The target was the bacterial ATP synthase subunit delta.

Target sequence: MSQMVIARRYASALSNLAQKENSLEQVENELKDFADTLHESFELQEGLSNNKVPMAVRNNILTDVLTSMNLSPLVSTFLRYLLSKRRLSLVHDIARAFALLTQEAMGILPAEVTVAKEPRSKESKDLLEKLQEQLSASTGKTVQIHVSVDPSIIGGIVTRIGSMVIDGSIRNQLVQVRESIIRG

Starting minibinder sequence: DAELQARADRHLARAQDIERRDDEAGGGEFSEEELRRVERLTLAYLTEGLGLFLEVARRRAAQ

In silico complex, binder last:
Amino acid sequence: MSQMVIARRYASALSNLAQKENSLEQVENELKDFADTLHESFELQEGLSNNKVPMAVRNNILTDVLTSMNLSPLVSTFLRYLLSKRRLSLVHDIARAFALLTQEAMGILPAEVTVAKEPRSKESKDLLEKLQEQLSASTGKTVQIHVSVDPSIIGGIVTRIGSMVIDGSIRNQLVQVRESIIRG
Amino acid sequence: DAELQARADRHLARAQDIERRDDEAGGGEFSEEELRRVERLTLAYLTEGLGLFLEVARRRAAQ
């Protein structure tokens, strides 16, 4: 079974519980904060995910982290359950899946927009706002743009919505021409 | 508390059993309808079991 399928299943269960308590945003933030803390600390990764460490010791380490971060009972219970199933290493994938489920529950459609350089000019920011408006109008949902910078694209903008990719970069235009020649 | 814990354990054990059988089947032997049913059942048991664990944790904190 794919780790992503498992991660989505756990995220869905947590999302259902968070919706009942009207705490989706709080749970999303807490889960992300924990996942980031674990990712940034090699010592925690070794203490919580190393099978040579007895489970009682791992539980104590987790309790200390949960107390230090003052996480809600729902998130704390969830993370203790993940540890008991030795699946705490999935927490980053679970946090990503949970964020997507939260956006979907709020009627928000995430769009990942990749640009070659940080959009600092008023013209660049206005273009992104107009793109957001056009995507929202065409989908009937509130589109939320998340900008990332990838210098390897040669100009233009690459937009990803779900599984659909809209690649207006010059680099991709050259790839499309090449593939059209191969087929044709 | 003990009754809630036992219910939580049963729900989570059922979810784990469904996941194990799905892995053993290899995915390719199930129809799309059967896969959706397996997913719905697994999610339902996991959600209920975690909810019961949370309730137990809250009762113990109130003691």

All structures and all shifts in binding described here were computed, and none was checked by experiment.

The first variant, p.Leu12Met/p.Thr47Tyr, was expected to reduce affinity relative to the starting design, which remained the reference, meaning the best design so far. Binder Leu12 had rested against target Tyr81, and binder Thr47 against target Leu17. The variant could not be placed reliably on the target. Crowding by the larger tyrosine was plausible, but neither swap was tested alone.

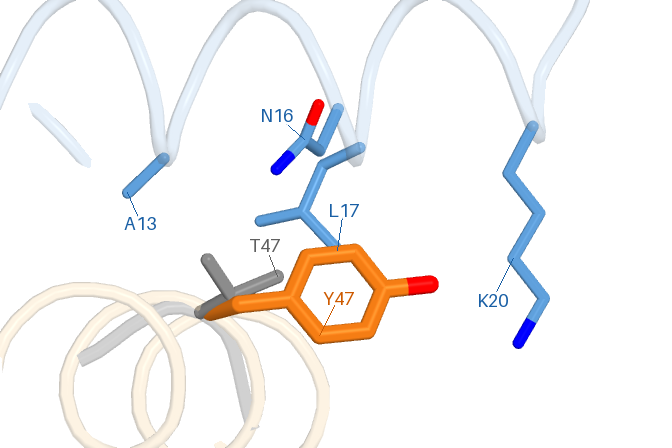
The p.Thr47Tyr swap, with the old side chain gray, the new one orange, and target Ala13, Asn16, Leu17 and Lys20 blue. Here and below, any dashes link polar atoms that lie close in one sampled model; some don't hold up in repeat predictions, and the text doesn't count them.

The pair p.Glu39Asp/p.Leu43Ile was expected to enhance affinity and became the reference. On the binder's second helix, Asp39 formed salt bridges with target Arg8 and Arg9, where glutamate had reached only Arg9. Binder residue 43 shifted from target Ser12 and Ala13 to Arg9 and Ser12. Binder Thr47 gained a hydrogen bond to target Asn16, while binder Glu19 stopped leaning on target Arg9. Together, the swaps may have seated the helix better.

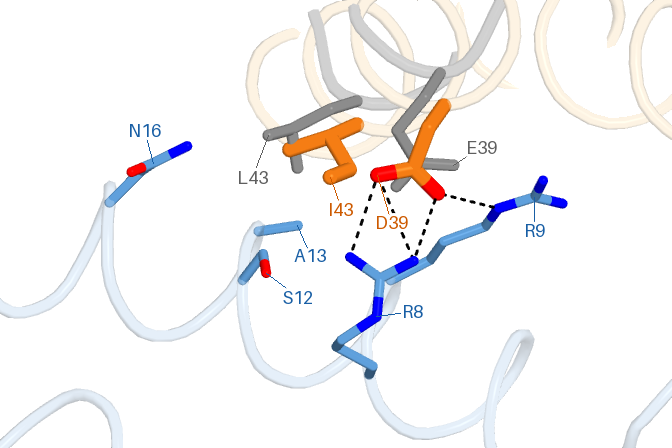
The p.Glu39Asp/p.Leu43Ile swaps beside target Arg8, Arg9, Ser12 and Ala13.

For p.Asp22Asn/p.Ala57Gly, little change in affinity was expected, and the variant was set aside. Binder Asp22 had only grazed target Met1 and Arg9, whereas asparagine settled against Met1. Glycine gave up the alanine's faint contact with target Thr77.

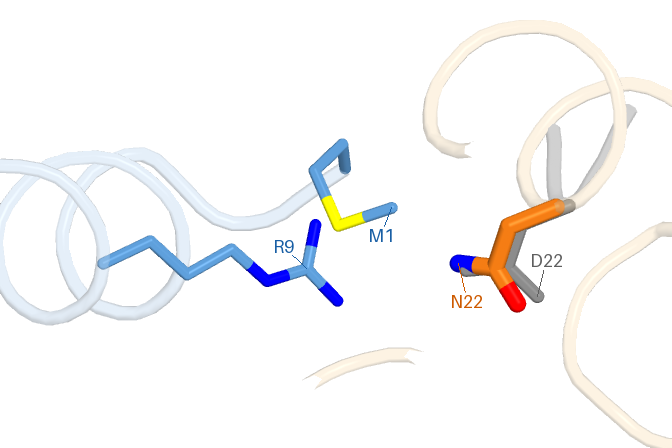
The p.Asp22Asn swap near target Met1 and Arg9.

With p.Leu12Thr/p.Leu50Lys, affinity was expected to fall sharply. Both binder leucines had touched target Tyr81, and Leu50 also met target Phe78. No dependable complex emerged. Placing a charged lysine against this aromatic patch was probably costly, though the threonine may have contributed.

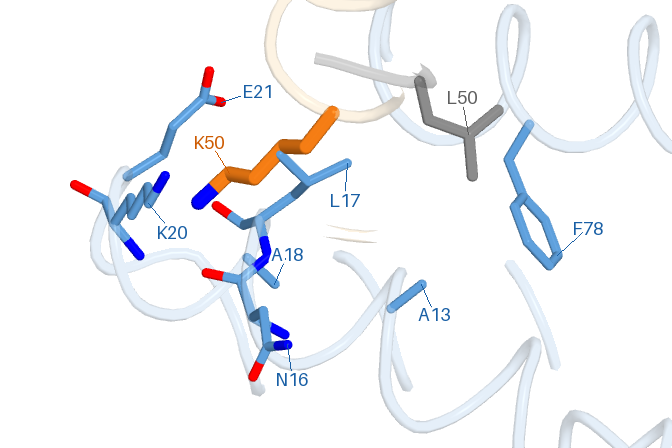
The p.Leu50Lys swap, overlaid on the earlier pose, with target Leu17, Glu21 and Phe78.

The variant p.Ile43Arg/p.Thr47Asn was expected to reduce affinity greatly. Binder Ile43 had lain against target Arg9 and Ser12, while binder Thr47 engaged target Asn16 and Leu17. The new arrangement was uncertain, but an arginine beside target Arg9 could have been repelled.

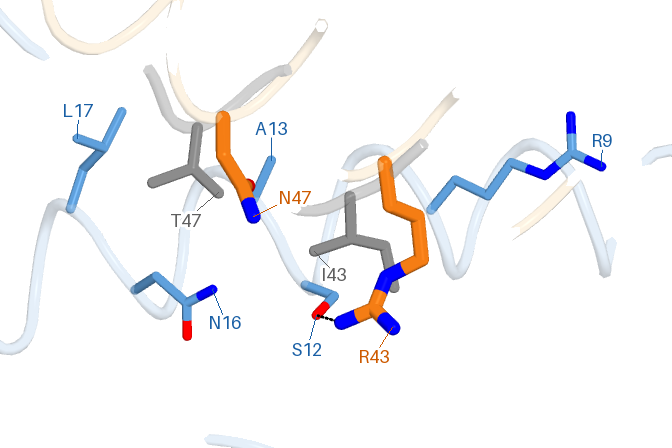
The p.Ile43Arg/p.Thr47Asn swaps facing target Arg9, Ser12, Asn16 and Leu17.

For p.Asp39Ala/p.Phe53Asn, the expectation was a large reduction in affinity. The swaps removed the carboxylate that paired with target Arg8 and Arg9 and the ring that met target Tyr81. Without a trustworthy model of the complex, the loss could not be traced to either.

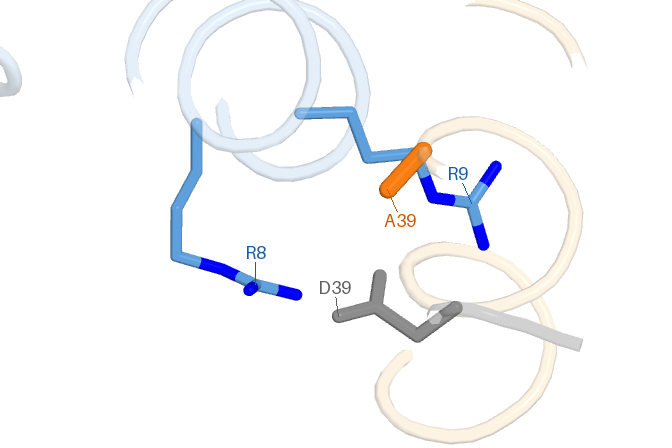
The p.Asp39Ala swap, superimposed on the earlier pose, with target Arg8 and Arg9.

Combining p.Thr42Glu/p.Ile43Gly was expected to reduce affinity severely. Both original binder residues had pressed against target Arg9, with Ile43 also reaching target Ser12. The variant found no convincing placement. Glycine offers no side chain and tends to loosen helices, which may have outweighed any attraction between the glutamate and the target's arginines.

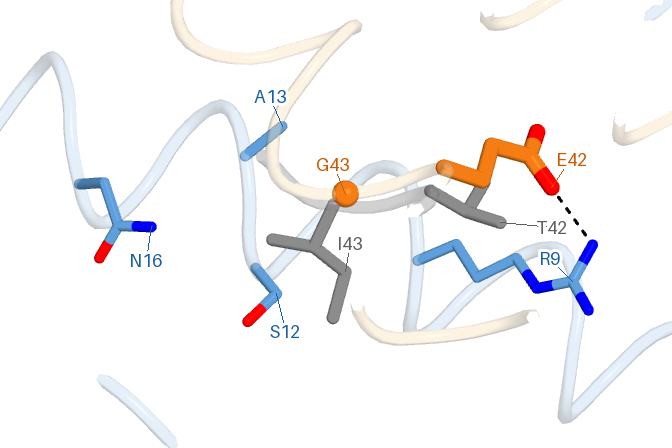
The p.Thr42Glu/p.Ile43Gly swaps alongside target Arg9, Ser12, Ala13 and Asn16.

The single swap p.Asp39Asn was expected to leave affinity about the same, so the binder kept Asp39. A hydrogen bond to target Arg9 replaced the salt bridges to Arg8 and Arg9, and binder Asp22 gained contact with target Met1. A neutral polar group apparently sufficed here.

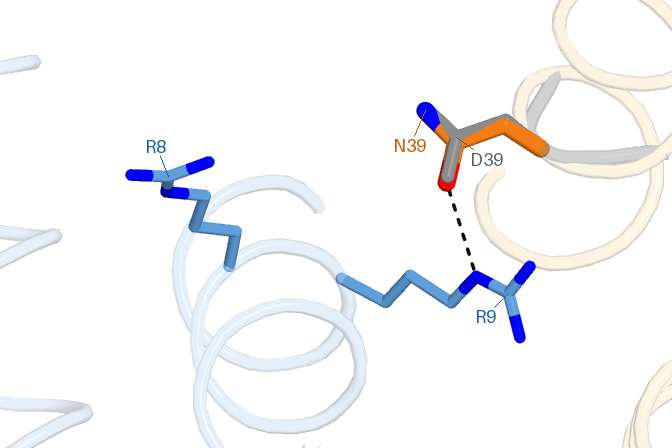
The p.Asp39Asn swap opposite target Arg8 and Arg9.

Next came p.Glu19Met/p.Gly51Ser, with no appreciable effect expected on affinity, and the reference stood. Binder residue 19 traded a salt bridge with target Arg87 for packing against target Arg9, while serine, like glycine, only brushed target Leu17. Binder Gln16 switched its hydrogen bonding from target Lys85 to Tyr10 and Arg87, and binder Leu46 lost contact with target Tyr81. These gains and losses may have cancelled.

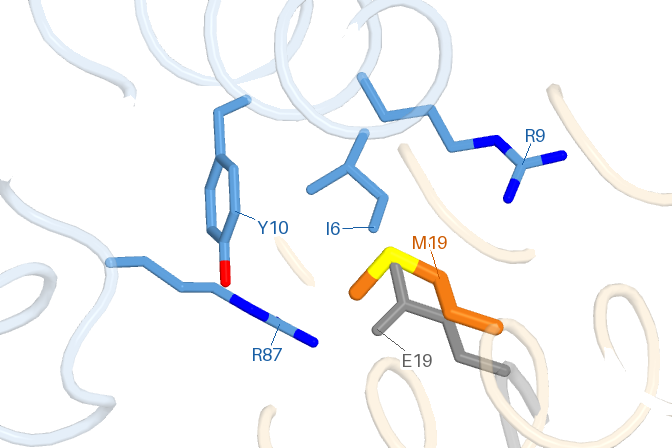
The p.Glu19Met swap among target Ile6, Arg9, Tyr10 and Arg87.

With p.Leu12Met/p.Ile43Asp, much lower affinity was expected. Binder Leu12 had contacted target Tyr81, and binder Ile43 target Arg9 and Ser12, but the variant's contacts could not be assigned. As with arginine and glycine, the result suggested that position 43 needed nonpolar bulk, although each of those swaps came with a second one.

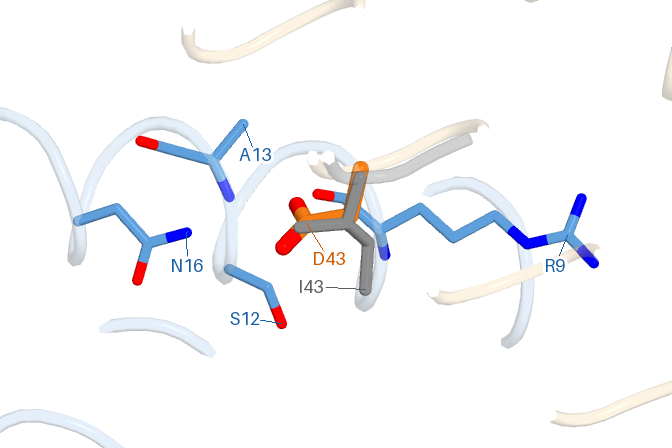
The p.Ile43Asp swap, overlaid on the earlier pose, with target Arg9, Ser12, Ala13 and Asn16.

The swaps p.Asp22Glu/p.Arg58Lys were expected to enhance affinity, and both were carried forward. On the binder's first helix, Glu22 formed a salt bridge with target Arg9, which aspartate had scarcely reached. Binder Lys58 preserved the arginine's salt bridge to target Glu21. Glutamate's extra methylene offered a likely explanation, though its effect was not isolated.

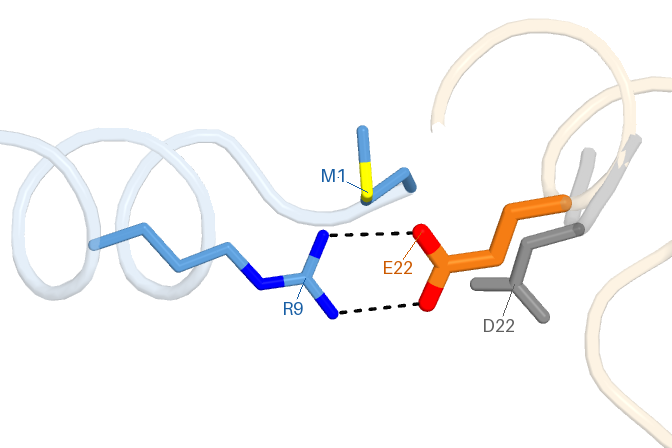
The p.Asp22Glu swap beside target Met1 and Arg9.

Against this reference, p.Gln16Glu/p.Gly51Glu was expected to leave affinity essentially unchanged and was not retained. Binder Glu16 replaced a hydrogen bond to target Lys85 with a salt bridge and close packing. Binder Glu51 lay against target Leu17 and paired with target Lys20. Such charge pairs may only just repay the cost of shedding water.

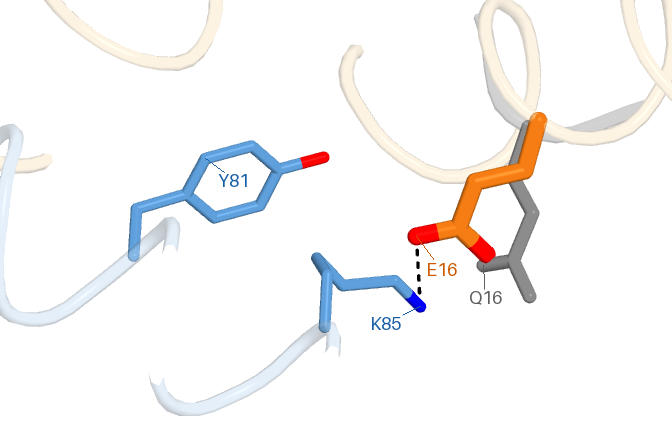
The p.Gln16Glu swap near target Tyr81 and Lys85.

On its own, p.Leu50Tyr was expected to reduce affinity drastically. The leucine had fitted against target Phe78 and Tyr81, whereas tyrosine yielded no reliable binding geometry. Its rigid, hydroxyl-bearing ring was probably too large for the site.

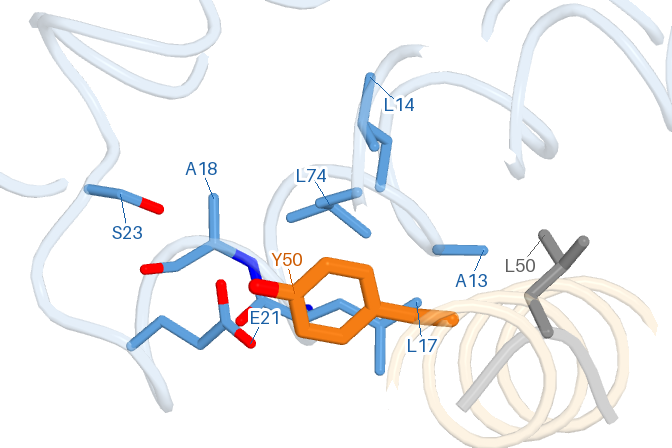
The p.Leu50Tyr swap, superimposed on the earlier pose, with target Ala13, Leu14, Leu17 and Leu74.

The swap p.Glu3Ala was expected to make little difference to affinity, and the reference stayed in place. Near the start of the binder's first helix, neither glutamate nor alanine made lasting contact with the target, which probably explained the neutral result.

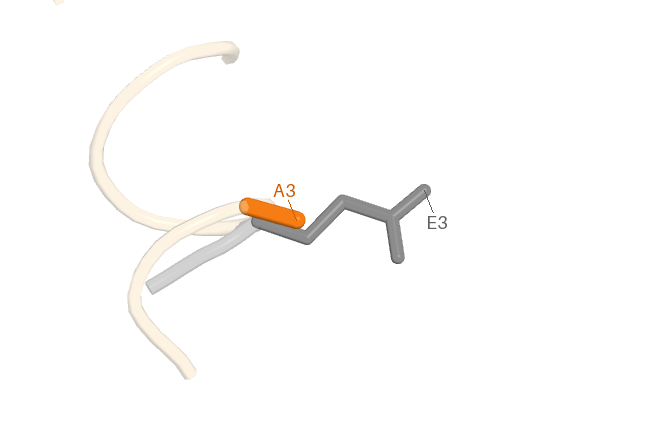
The p.Glu3Ala swap, with no target residue near enough to be drawn.

From p.Leu50Phe/p.Gly51Phe, a steep reduction in affinity was expected. Binder Phe50 kept the leucine's contacts with target Phe78 and Tyr81 and added Tyr10, Ala13 and Leu17. Binder Phe51 also rested on target Leu17, which glycine had only skimmed. The added contacts did not explain the result, although accommodating two rings might have strained the fit.

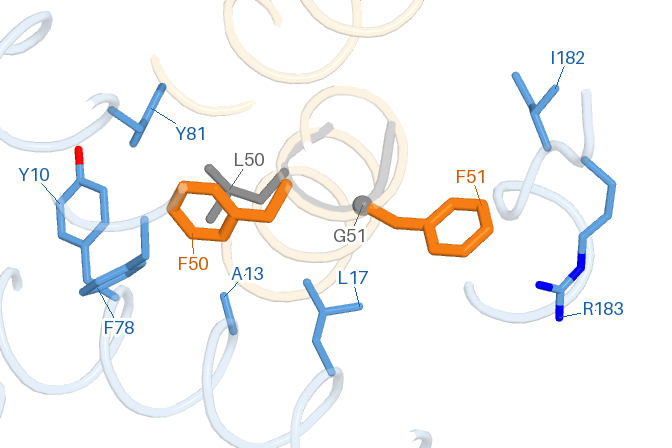
The p.Leu50Phe/p.Gly51Phe swaps, with the old binder laid onto the new pose, beside target Tyr10, Ala13, Leu17, Phe78 and Tyr81.

The variant p.Phe53Gln was expected to enhance affinity and took over as the reference. Phenylalanine had leaned on target Tyr81, while glutamine made only glancing contact with target Thr77 and Tyr81. Binder Thr47 also lost a contact with target Ala13. These changes did not account for the gain.

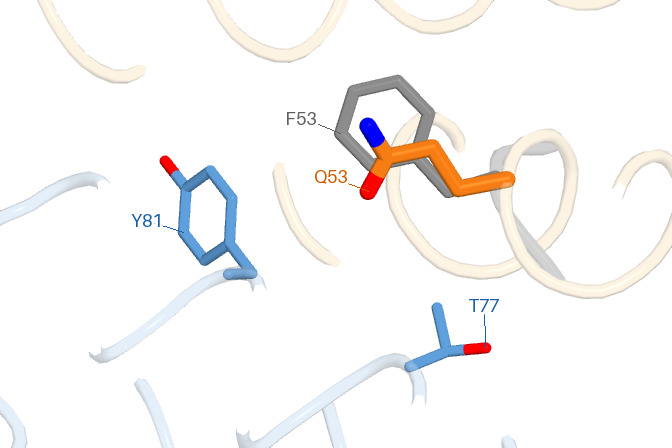
The p.Phe53Gln swap near target Thr77 and Tyr81.

Together, p.Glu19Met/p.Gly27Pro were expected to enhance affinity, and both were kept. Binder residue 19 gave up its salt bridge to target Arg87 and settled against target Met1. Binder Gln16 exchanged its hydrogen bond to target Lys85 for bonds to Tyr10, Tyr81 and Arg87, while binder Leu46 lost touch with target Tyr81. Binder residue 27 had no persistent target contact before or after, though proline may have stiffened its loop. Since Met19 had earlier been part of a neutral variant, the gain may have depended on the proline or on the intervening swaps.

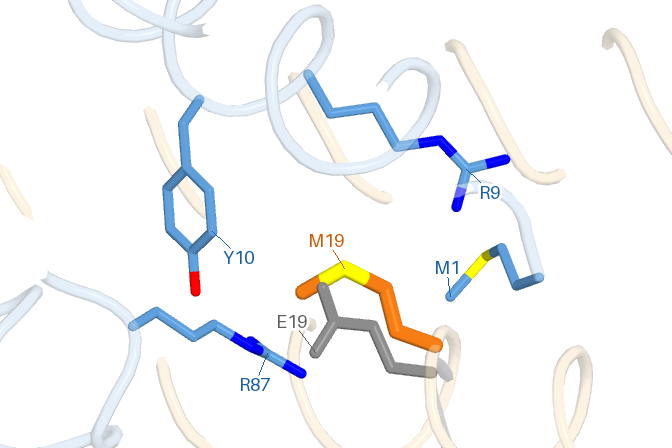
The p.Glu19Met swap beside target Met1, Arg9, Tyr10 and Arg87.

This variant was the best overall, with far higher predicted affinity than the starting design. It carried p.Glu19Met/p.Asp22Glu/p.Gly27Pro/p.Glu39Asp/p.Leu43Ile/p.Phe53Gln/p.Arg58Lys.

Final minibinder sequence: DAELQARADRHLARAQDIMRREDEAGPGEFSEEELRRVDRLTIAYLTEGLGLQLEVAKRRAAQ

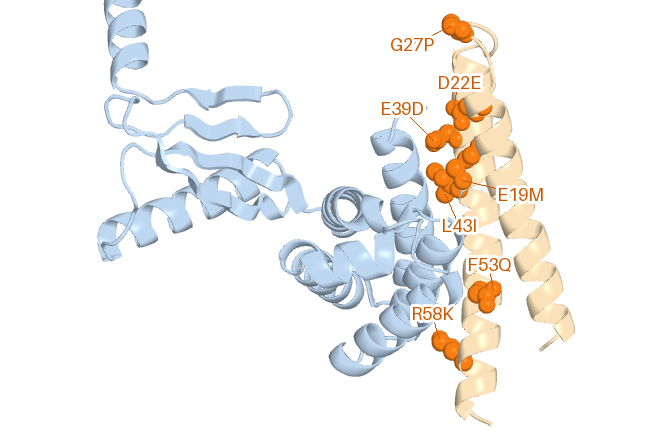
The whole final complex, with the target pale blue, the binder pale orange, and side chains that differ from the start as orange spheres.

Overall, the predictions favored an aliphatic face on the binder's second helix: Ile43 against target Arg9 and Ser12, and Leu50 against target Phe78 and Tyr81. Binder Leu46 and Leu54 extended this face but were never varied. Binder Leu12, Thr42 and Thr47 also stayed in contact, and every paired swap that replaced one of them fared worse.

Around that face, the predictions favored binder Asp39, or a similarly polar asparagine, near target Arg8 and Arg9, a glutamate at binder position 22 long enough to reach Arg9, and binder Lys58 opposite target Glu21. They also favored glutamine over phenylalanine at binder position 53, and Met19 together with Pro27, with Gln16 supplying hydrogen bonds. They argued against aromatic rings or lysine at position 50, and against charged residues or glycine at position 43, although of these only tyrosine at position 50 was tested alone.